# Nanobody edits against a Bacillaceae aldolase

The target was the bifunctional 4-hydroxy-2-oxoglutarate aldolase/2-dehydro-3-deoxy-phosphogluconate aldolase from Bacillaceae.

Target sequence: MIEKLKKDKIVAIFRNVPFEELLPQVDLLVENGIRIMEVTLDSPSALSSLYELKKRYDQDIHLGAGTVMRSEDVARVNDIGAEFIISPHIDIEVIKATKELGLTSIPGAFSPTEIATAHQYGADMIKVFPASTLGAEYVKNLKGPFSSIPFMATGGINEHNAKEFLESGYTSLGVGSSLTSVKDGDLIAFKQKVKAFTNLQLQ

Starting nanobody, numbered sequentially along the chain: QVQLAESGGGLVQPGGSLRLSCSASGGWDDIENMGWYRQAPGKQRELVASIFYLVPDYTNYADSVKGRFTISRDNVEKRVYLEMNNLKPEDTAVYYCNANTYDNPYWGQGTQVTVSS

Folding the sequences together gives this model.
């Protein structure tokens, strides 16, 4: 999973998206070259959404669960076929459960101590949220002591700033409504926006 | 759209206390994280404290304020607070309330805190 995150870079984050809107939006993303998806567990019907996405798209997408705060939820999403687990902070039991099931672990962390703890327990990548609020340069403070650890920028990432975050040293980007909805039904503007993201995959 | 309003700033002597309040309107349920940032003249804006809406809430503090400042929230009143104790001259700054959804950051207009004898 980490090699796919390094190559494709872009994760579309679905939070509070009704199932009726979910499938058409995932079709649109897959058609336009975005294939890594996250559904947050604090979303209504999140487990049903994960199940239907895996059933419909199977190998055409890479599916993960976000906002995973309990180790028993790791087992549930593993049974559905999720490949990666994003937690909002360091929870050692969530990290352990994720790694015991052979899944990719991506916990949130702010400090060098938290990152060292997550790495010690087998975390594969570190999520930085809220990335735009902290600034693209924030990752440089983290990479000094942790130069081999890949980082994902999440929060306020859009087509205008995505390149800057990657150039600053982030490995991957978590992107919300810029990718998970079509503003005012404007498919032309949406496709241009998606192309700005997918062009970063060629670099 | 989330709109933020700060209050509680002012002038205080070293060793004194202040309580900052931030009210949020529009989109409270979409907020993942709130925090306080500060900017002193000629310096970059820096994180002071942040809070994630977990069970229990997850809080972070800058090293310079640990043990002196406490961030908290009130979901009924849709507010975030910063309790600042044992204030020092180096705490003098404009303090900004911040809220983050996955899509956008939101900022208040700032409140001045001045610690001077």
């Amino acid at each position: 999973m980490i090699e796919k995150l390094k190559k494709d870079k872009i994760v579309a984050i679905f939070r509070n998206v009704p199932f009726e809107e979910l499938l058409p939006q995932v079709d649109l993303l897959v058609e336009n070259g975005i294939r890594i998806m996250e559904v947050t567990l604090d979303s209504p019907s999140a487990l049903s959404s994960l199940y239907e996405l895996k059933k419909r798209y199977d190998q055409d997408i890479h599916l993960g669960a976000g906002t995973v705060m309990r180790s028993e939820d790791v087992a549930r999403v593993n049974d559905i076929g999720a490949e990666f687990i994003i937690s909002p902070h360091i929870d050692i039991e969530v990290i352990k459960a994720t790694k015991e099931l052979g899944l990719t672990s991506i916990p949130g962390a702010f400090s060098p101590t938290e990152i060292a703890t997550a790495h010690q327990y087998g975390a594969d990548m570190i999520k930085v949220f809220p990335a735009s609020t902290l600034g693209a340069e924030y990752v440089k403070n983290l990479k000094g002591p942790f130069s081999s650890i890949p980082f994902m920028a999440t929060g306020g990432i859009n087509e205008h700033n995505a390149k800057e975050f990657l150039e600053s040293g982030y490995t991957s980007l978590g992107v919300g409504s810029s990718l998970t909805s079509v503003k005012d039904g404007d498919l032309i503007a949406f496709k241009q926006k998606v192309k700005a993201f997918t062009n970063l995959q060629l670099q | 759209q989330v709109q933020l309003a700060e209050s509680g700033g002012g002038l205080v002597q070293p060793g004194g206390s202040l309580r900052l309040s931030c009210s949020a309107s529009g989109g409270w349920d979409d907020i993942e994280n709130m925090g306080w940032y500060r900017q002193a003249p000629g310096k970059q804006r820096e994180l002071v404290a942040s809070i994630f809406y977990l069970v229990p809430d997850y809080t972070n503090y800058a090293d310079s304020v640990k043990g002196r400042f406490t961030i908290s929230r009130d979901n009924v009143e849709k507010r975030v607070y910063l309790e600042m104790n044992n204030l020092k001259p180096e705490d003098t700054a404009v303090y900004y309330c911040n809220a983050n959804t996955y899509d956008n950051p939101y900022w208040g207009q700032g409140t001045q805190v001045t610690v001077s004898s």

All structures and binding outcomes here were predicted by computation, and none came from an assay.

## Tyr58Thr

The binder's Tyr58, in CDR2, lay against the target's His89 and hydrogen-bonded to Glu114. With threonine there, the design was expected to be a weaker binder than the start, which remained the template (the best design so far). No reliable bound structure emerged. Threonine keeps a hydroxyl but probably lacked the reach and flat surface of the ring.

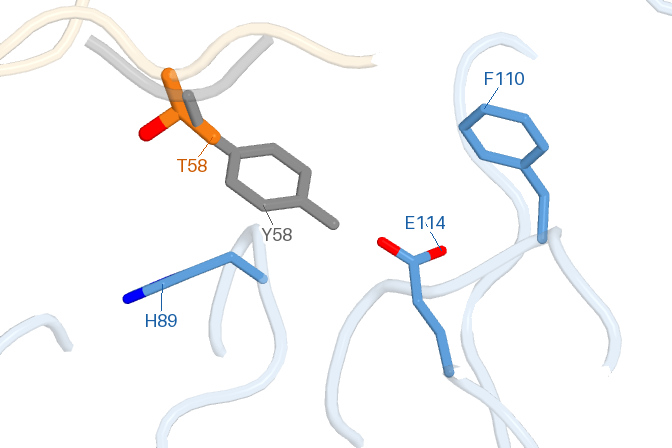
Tyr58Thr near the target's His89, Phe110 and Glu114, with the old side chain gray, the new one orange and target residues blue. Throughout, dashed lines are the polar contacts of just the one model drawn; the text counts only contacts that most of the models share.

## Asp103Asn

In the binder's CDR3, Asp103 rested on the target's Ser177 and hydrogen-bonded to both its side chain and backbone. Asparagine was expected to make a weaker binder and was dropped. The complex could not be modelled with confidence. Since the two residues are nearly the same size, the loss suggested a need for the charged carboxylate, a stronger hydrogen-bond acceptor than an amide.

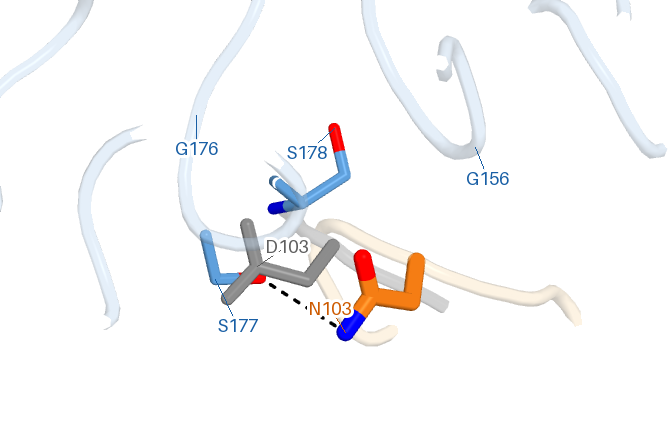
Asp103Asn beside the target's Gly176, Ser177 and Ser178.

## Glu32Leu

Glu32 of the binder's CDR1 touched the target's Phe129 and formed a salt bridge with Arg15, while lying near the negative Asp42. The leucine design was expected to be a stronger binder and became the template. Leu32 kept the Phe129 contact and gave up the salt bridge. Relief from repulsion by Asp42, together with a nonpolar partner for the ring, may have outweighed that loss.

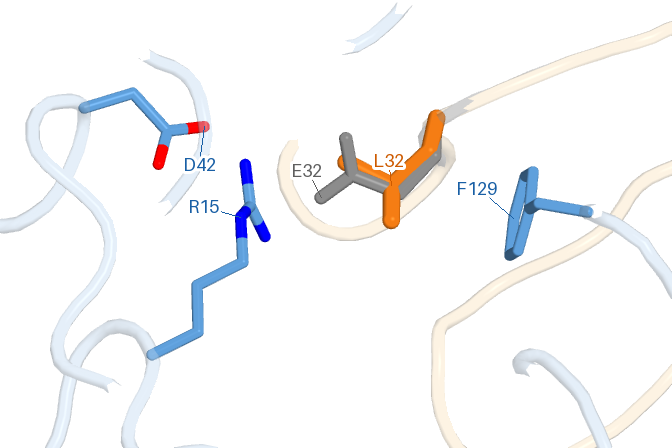
Glu32Leu among the target's Arg15, Asp42 and Phe129.

## Asn33Met

The next CDR1 residue, Asn33, sat against the target's Phe129 and Pro130. Methionine left the design an equally strong binder in the prediction, so asparagine stayed. Met33 met the same target residues. Meanwhile the binder's Phe52 traded the target's Phe110 for Pro88, and the binder's Tyr102 left Phe129. The more hydrophobic side chain apparently rearranged the packing without improving it.

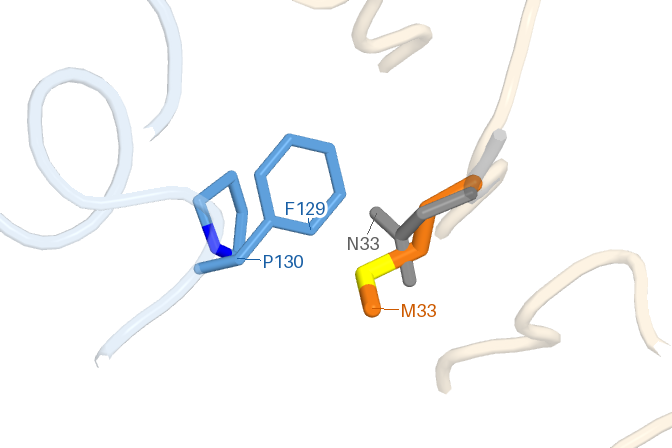
Asn33Met next to the target's Phe129 and Pro130.

## Tyr102Glu

The binder's Tyr102, in CDR3, contacted the target's Ile13, Arg15, Phe129 and Thr154. It also hydrogen-bonded to Lys127 and, backbone to backbone, to Gly156. Glutamate was expected to give a much stronger binder and was carried forward alongside Leu32. Glu102 retained the Ile13 contact and backbone bond, and formed a salt bridge with Arg15. That arginine had lost its acidic partner at binder position 32, and pairing its charge again seemed worth more than the ring's broad packing.

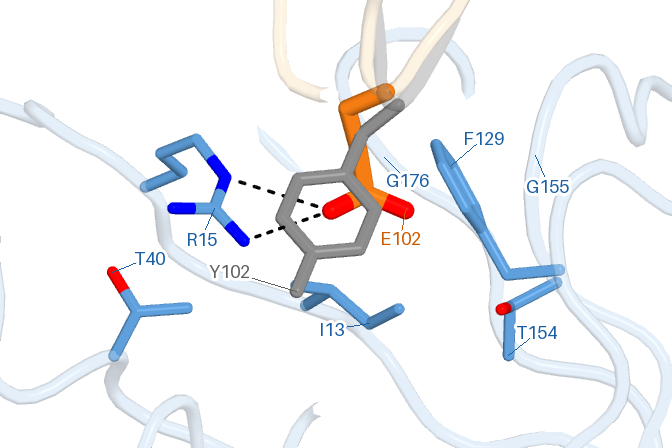
Tyr102Glu with the target's Ile13, Arg15, Phe129 and Thr154.

## Asn98Asp

Asn98, at the base of the binder's CDR3, only grazed the target's Thr133. A much weaker binder was expected from aspartate, and the template stood. Asp98 packed more closely on Thr133, while the binder's Asn100 lost the target's Phe129. These small shifts hardly explained the drop, though partly burying an unpaired charge may have been costly.

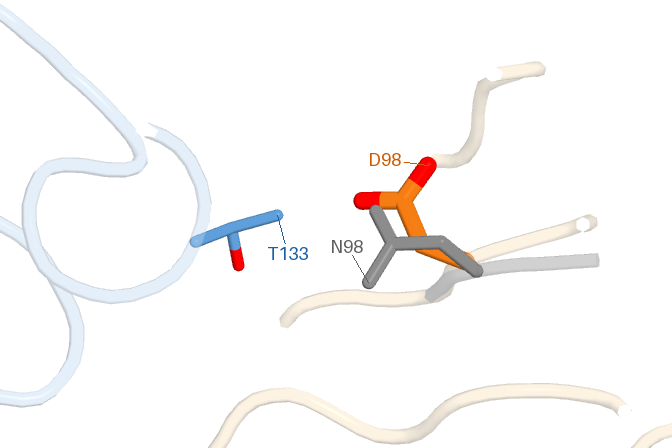
Asn98Asp beside the target's Thr133.

## Leu32Tyr

In the template, the binder's Leu32 now touched the target's Arg15 as well as Phe129. Changing it to tyrosine was expected to yield a far weaker binder, so leucine was kept. The modelling found no dependable placement for this design. The larger, rigid ring may not have fitted between those target residues.

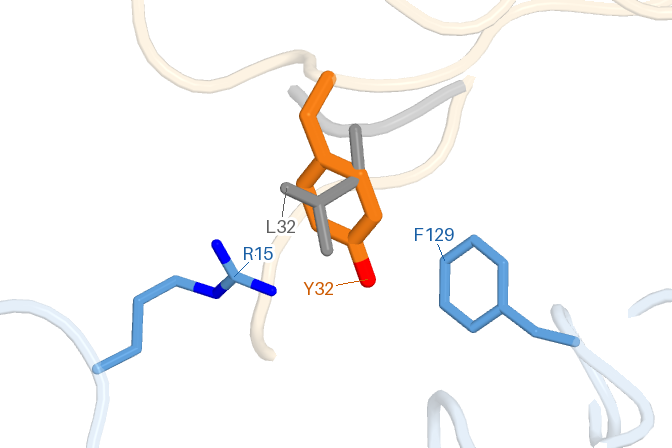
Leu32Tyr near the target's Arg15 and Phe129.

## Tyr58Phe

This edit removed the hydroxyl from the binder's Tyr58, which bonded to the target's Glu114 while the ring lay on His89. The design was expected to be neither a stronger nor a weaker binder, and tyrosine stayed. Phe58 held His89 and added the target's Phe110, although the binder's Leu54 lost His89. Taken with the threonine result, this suggested that the ring mattered more than the hydrogen bond.

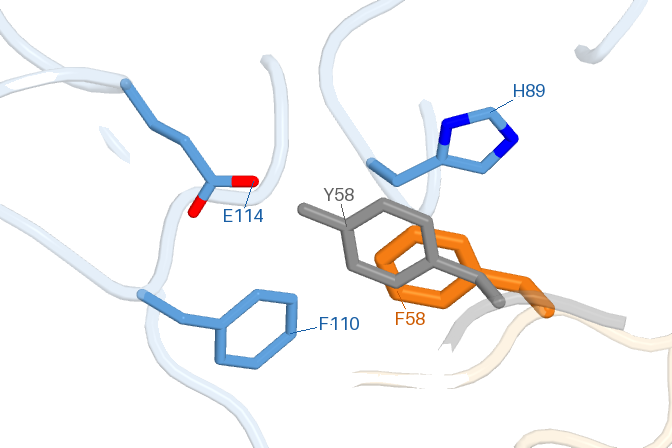
Tyr58Phe among the target's His89, Phe110 and Glu114.

## Asp103Tyr

The binder's Asp103, still hydrogen-bonded to the target's Ser177, was replaced with tyrosine. The result was expected to be a much weaker binder and was discarded. Its bound position was uncertain. Like asparagine, tyrosine removed the charge, and its bulk probably added a poor fit against the target's loop.

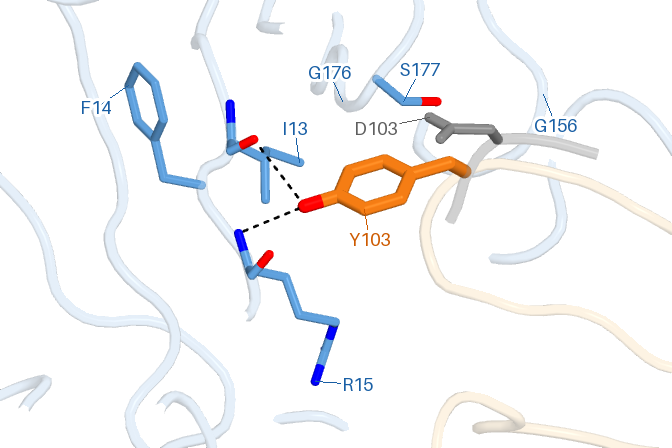
Asp103Tyr with the target's Arg15, Gly156, Gly176 and Ser177.

## Leu32Pro

Proline was placed at binder position 32, where leucine met the target's Arg15 and Phe129. This design was expected to be a weaker binder, leaving the template unchanged. Pro32 reached only Phe129. The binder's Tyr58 also lost the target's His89, and its Asn100 lost Phe129. Proline's short side chain and constrained backbone may have shifted CDR1 and unsettled contacts beyond it.

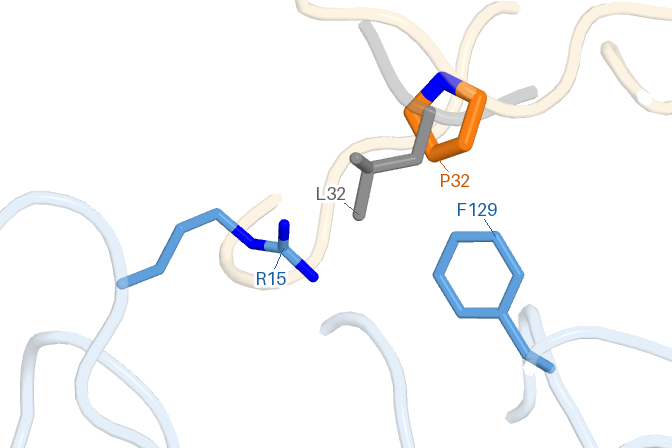
Leu32Pro beside the target's Arg15 and Phe129.

## Leu54Ile

Leu54 in the binder's CDR2 packed against the target's Met69, Pro88 and His89. Its isomer isoleucine was expected to make a stronger binder, and joined Leu32 and Glu102 in the template. Ile54 itself only brushed the target's Asp42, Thr67, Met69 and Pro88, but the binder's neighbouring Val55 settled onto Pro88 and His89. The benefit was plausibly indirect, with branching nearer the backbone repositioning the loop.

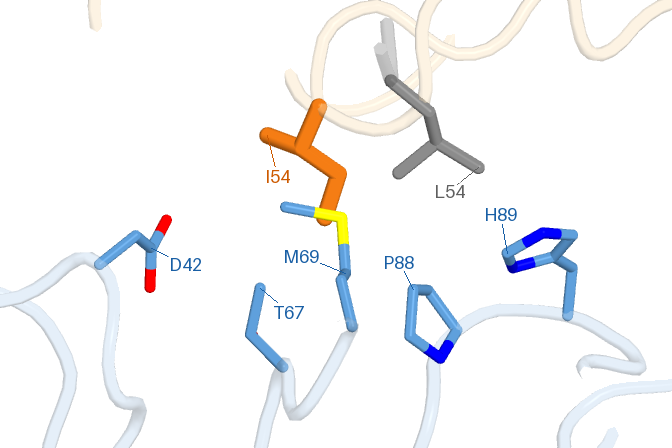
Leu54Ile with the target's Asp42, Thr67, Met69, Pro88 and His89.

## Glu102His

The binder's Glu102 paired with the target's Arg15, touched Ile13 and made the backbone bond to Gly156. With histidine, a far weaker binder was expected, and glutamate was retained. No trustworthy complex was obtained. Histidine, like the original tyrosine, could not offer Arg15 a negative charge, which supported the salt bridge as the source of glutamate's advantage.

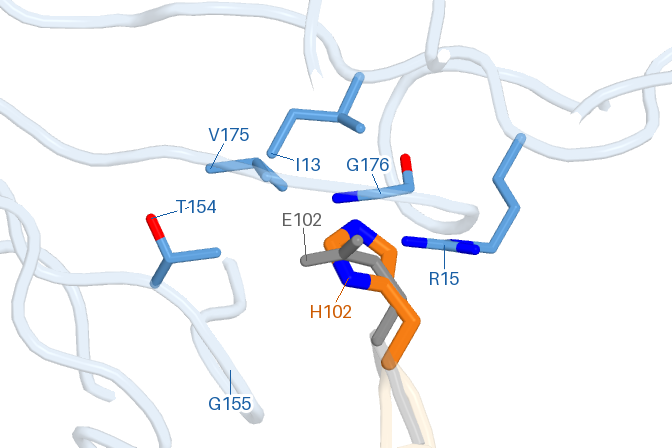
Glu102His near the target's Ile13, Arg15, Thr154 and Gly155.

## Pro105Ser

Pro105, late in the binder's CDR3, made only glancing contact with the target's Ser132 and Thr133. The serine design was expected to be a weaker binder and was set aside. Yet Ser105 hydrogen-bonded to Thr133, and the binder's Tyr58 gained the target's Phe110. The contacts did not explain the outcome; proline may have been holding CDR3 in shape.

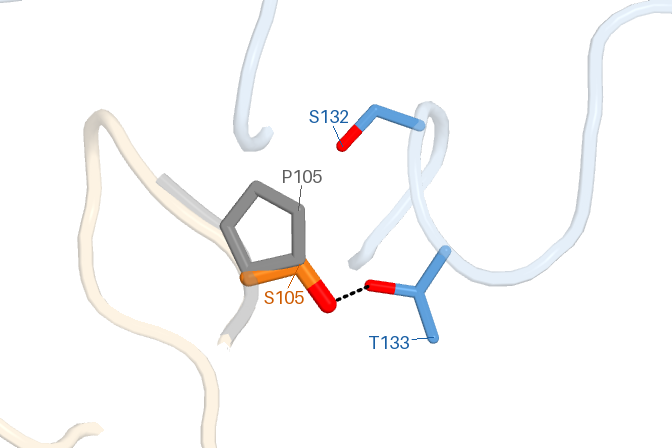
Pro105Ser next to the target's Ser132 and Thr133.

## Pro105His

Histidine next replaced the binder's Pro105, at the fringe of the target's Ser132 and Thr133. It too was expected to give a weaker binder, so proline stayed. His105 packed on both residues and hydrogen-bonded to Ser132. The binder's Asn98 gained a bond to the target's Thr133 and its Ile54 closed on Met69, but its Val55 left Pro88 and His89. Both replacements had added hydrogen bonds without benefit, consistent with a need for proline's rigidity.

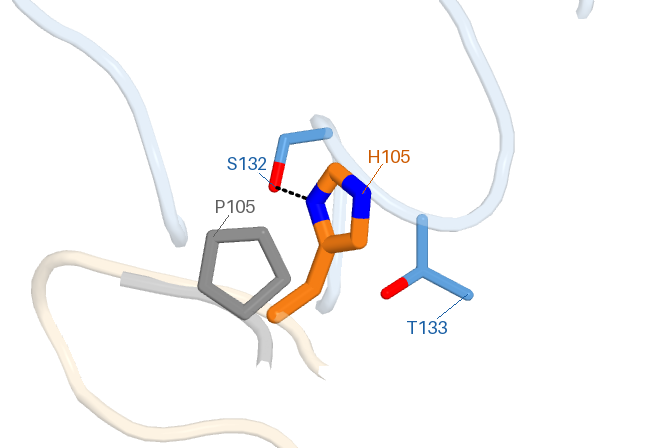
Pro105His beside the target's Ser132 and Thr133.

## Asn33Tyr

The binder's Asn33, resting on the target's Phe129 in this template, was changed to tyrosine. The design was expected to be a weaker binder and was not adopted. Tyr33 touched Phe129 and Pro130, while the binder's Asn100 lost Phe129. A rigid ring may have crowded a spot that had accommodated flexible methionine.

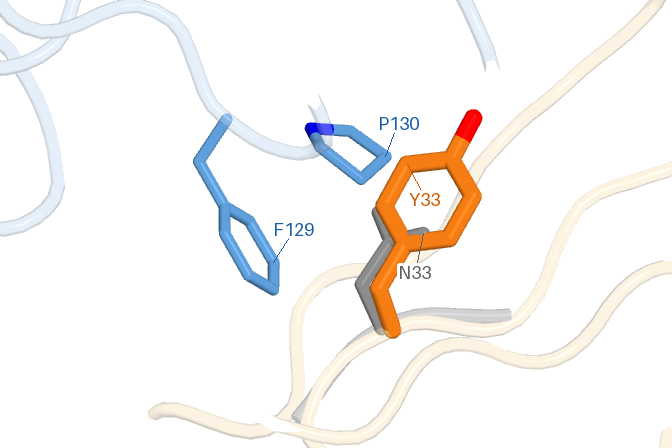
Asn33Tyr with the target's Phe129 and Pro130.

## The final design

The best design combined Glu32Leu, Tyr102Glu and Leu54Ile. It was expected to be a much stronger binder than the start, and its interface was modelled with confidence.

Final sequence: QVQLAESGGGLVQPGGSLRLSCSASGGWDDILNMGWYRQAPGKQRELVASIFYIVPDYTNYADSVKGRFTISRDNVEKRVYLEMNNLKPEDTAVYYCNANTEDNPYWGQGTQVTVSS

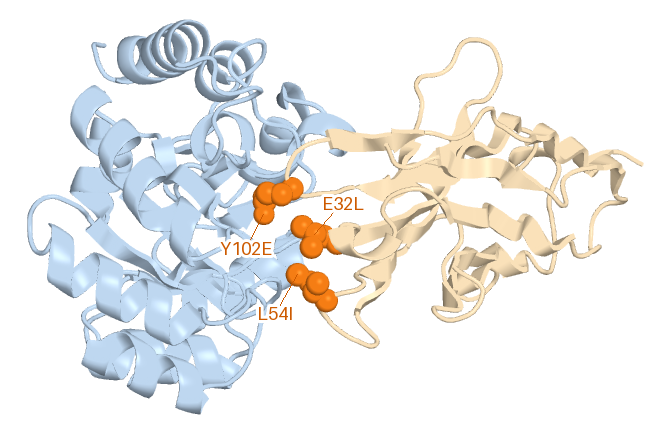
The final complex, with the target pale blue, the binder pale orange and side chains that differ from the start as orange spheres.

## What the predictions favor

The predictions favored carboxylates at two binder positions: glutamate at 102 for the target's Arg15, and aspartate at 103 for Ser177. Neutral alternatives fared worse at both. Acid was disfavored, however, at binder position 32, near the target's Asp42, and at 98, beside Thr133.

Around the target's Phe129, the preferred binder residues were moderate in size: leucine at 32, and asparagine or methionine at 33. Tyrosine at either position, and proline at 32, were changes to avoid. The target's Pro88 and His89 suited the binder's Val55, with isoleucine beside it at 54, and His89 also favored an aromatic ring at 58, with or without a hydroxyl. Proline was preferred at binder position 105, even over residues that made more contact.

Other contacts were present at both start and finish but were never tested: the binder's Phe52 and Asn60 on the target's Phe110, Phe52 and Asn100 on Phe129, and Tyr37, Asn100 and Trp107 at Thr133.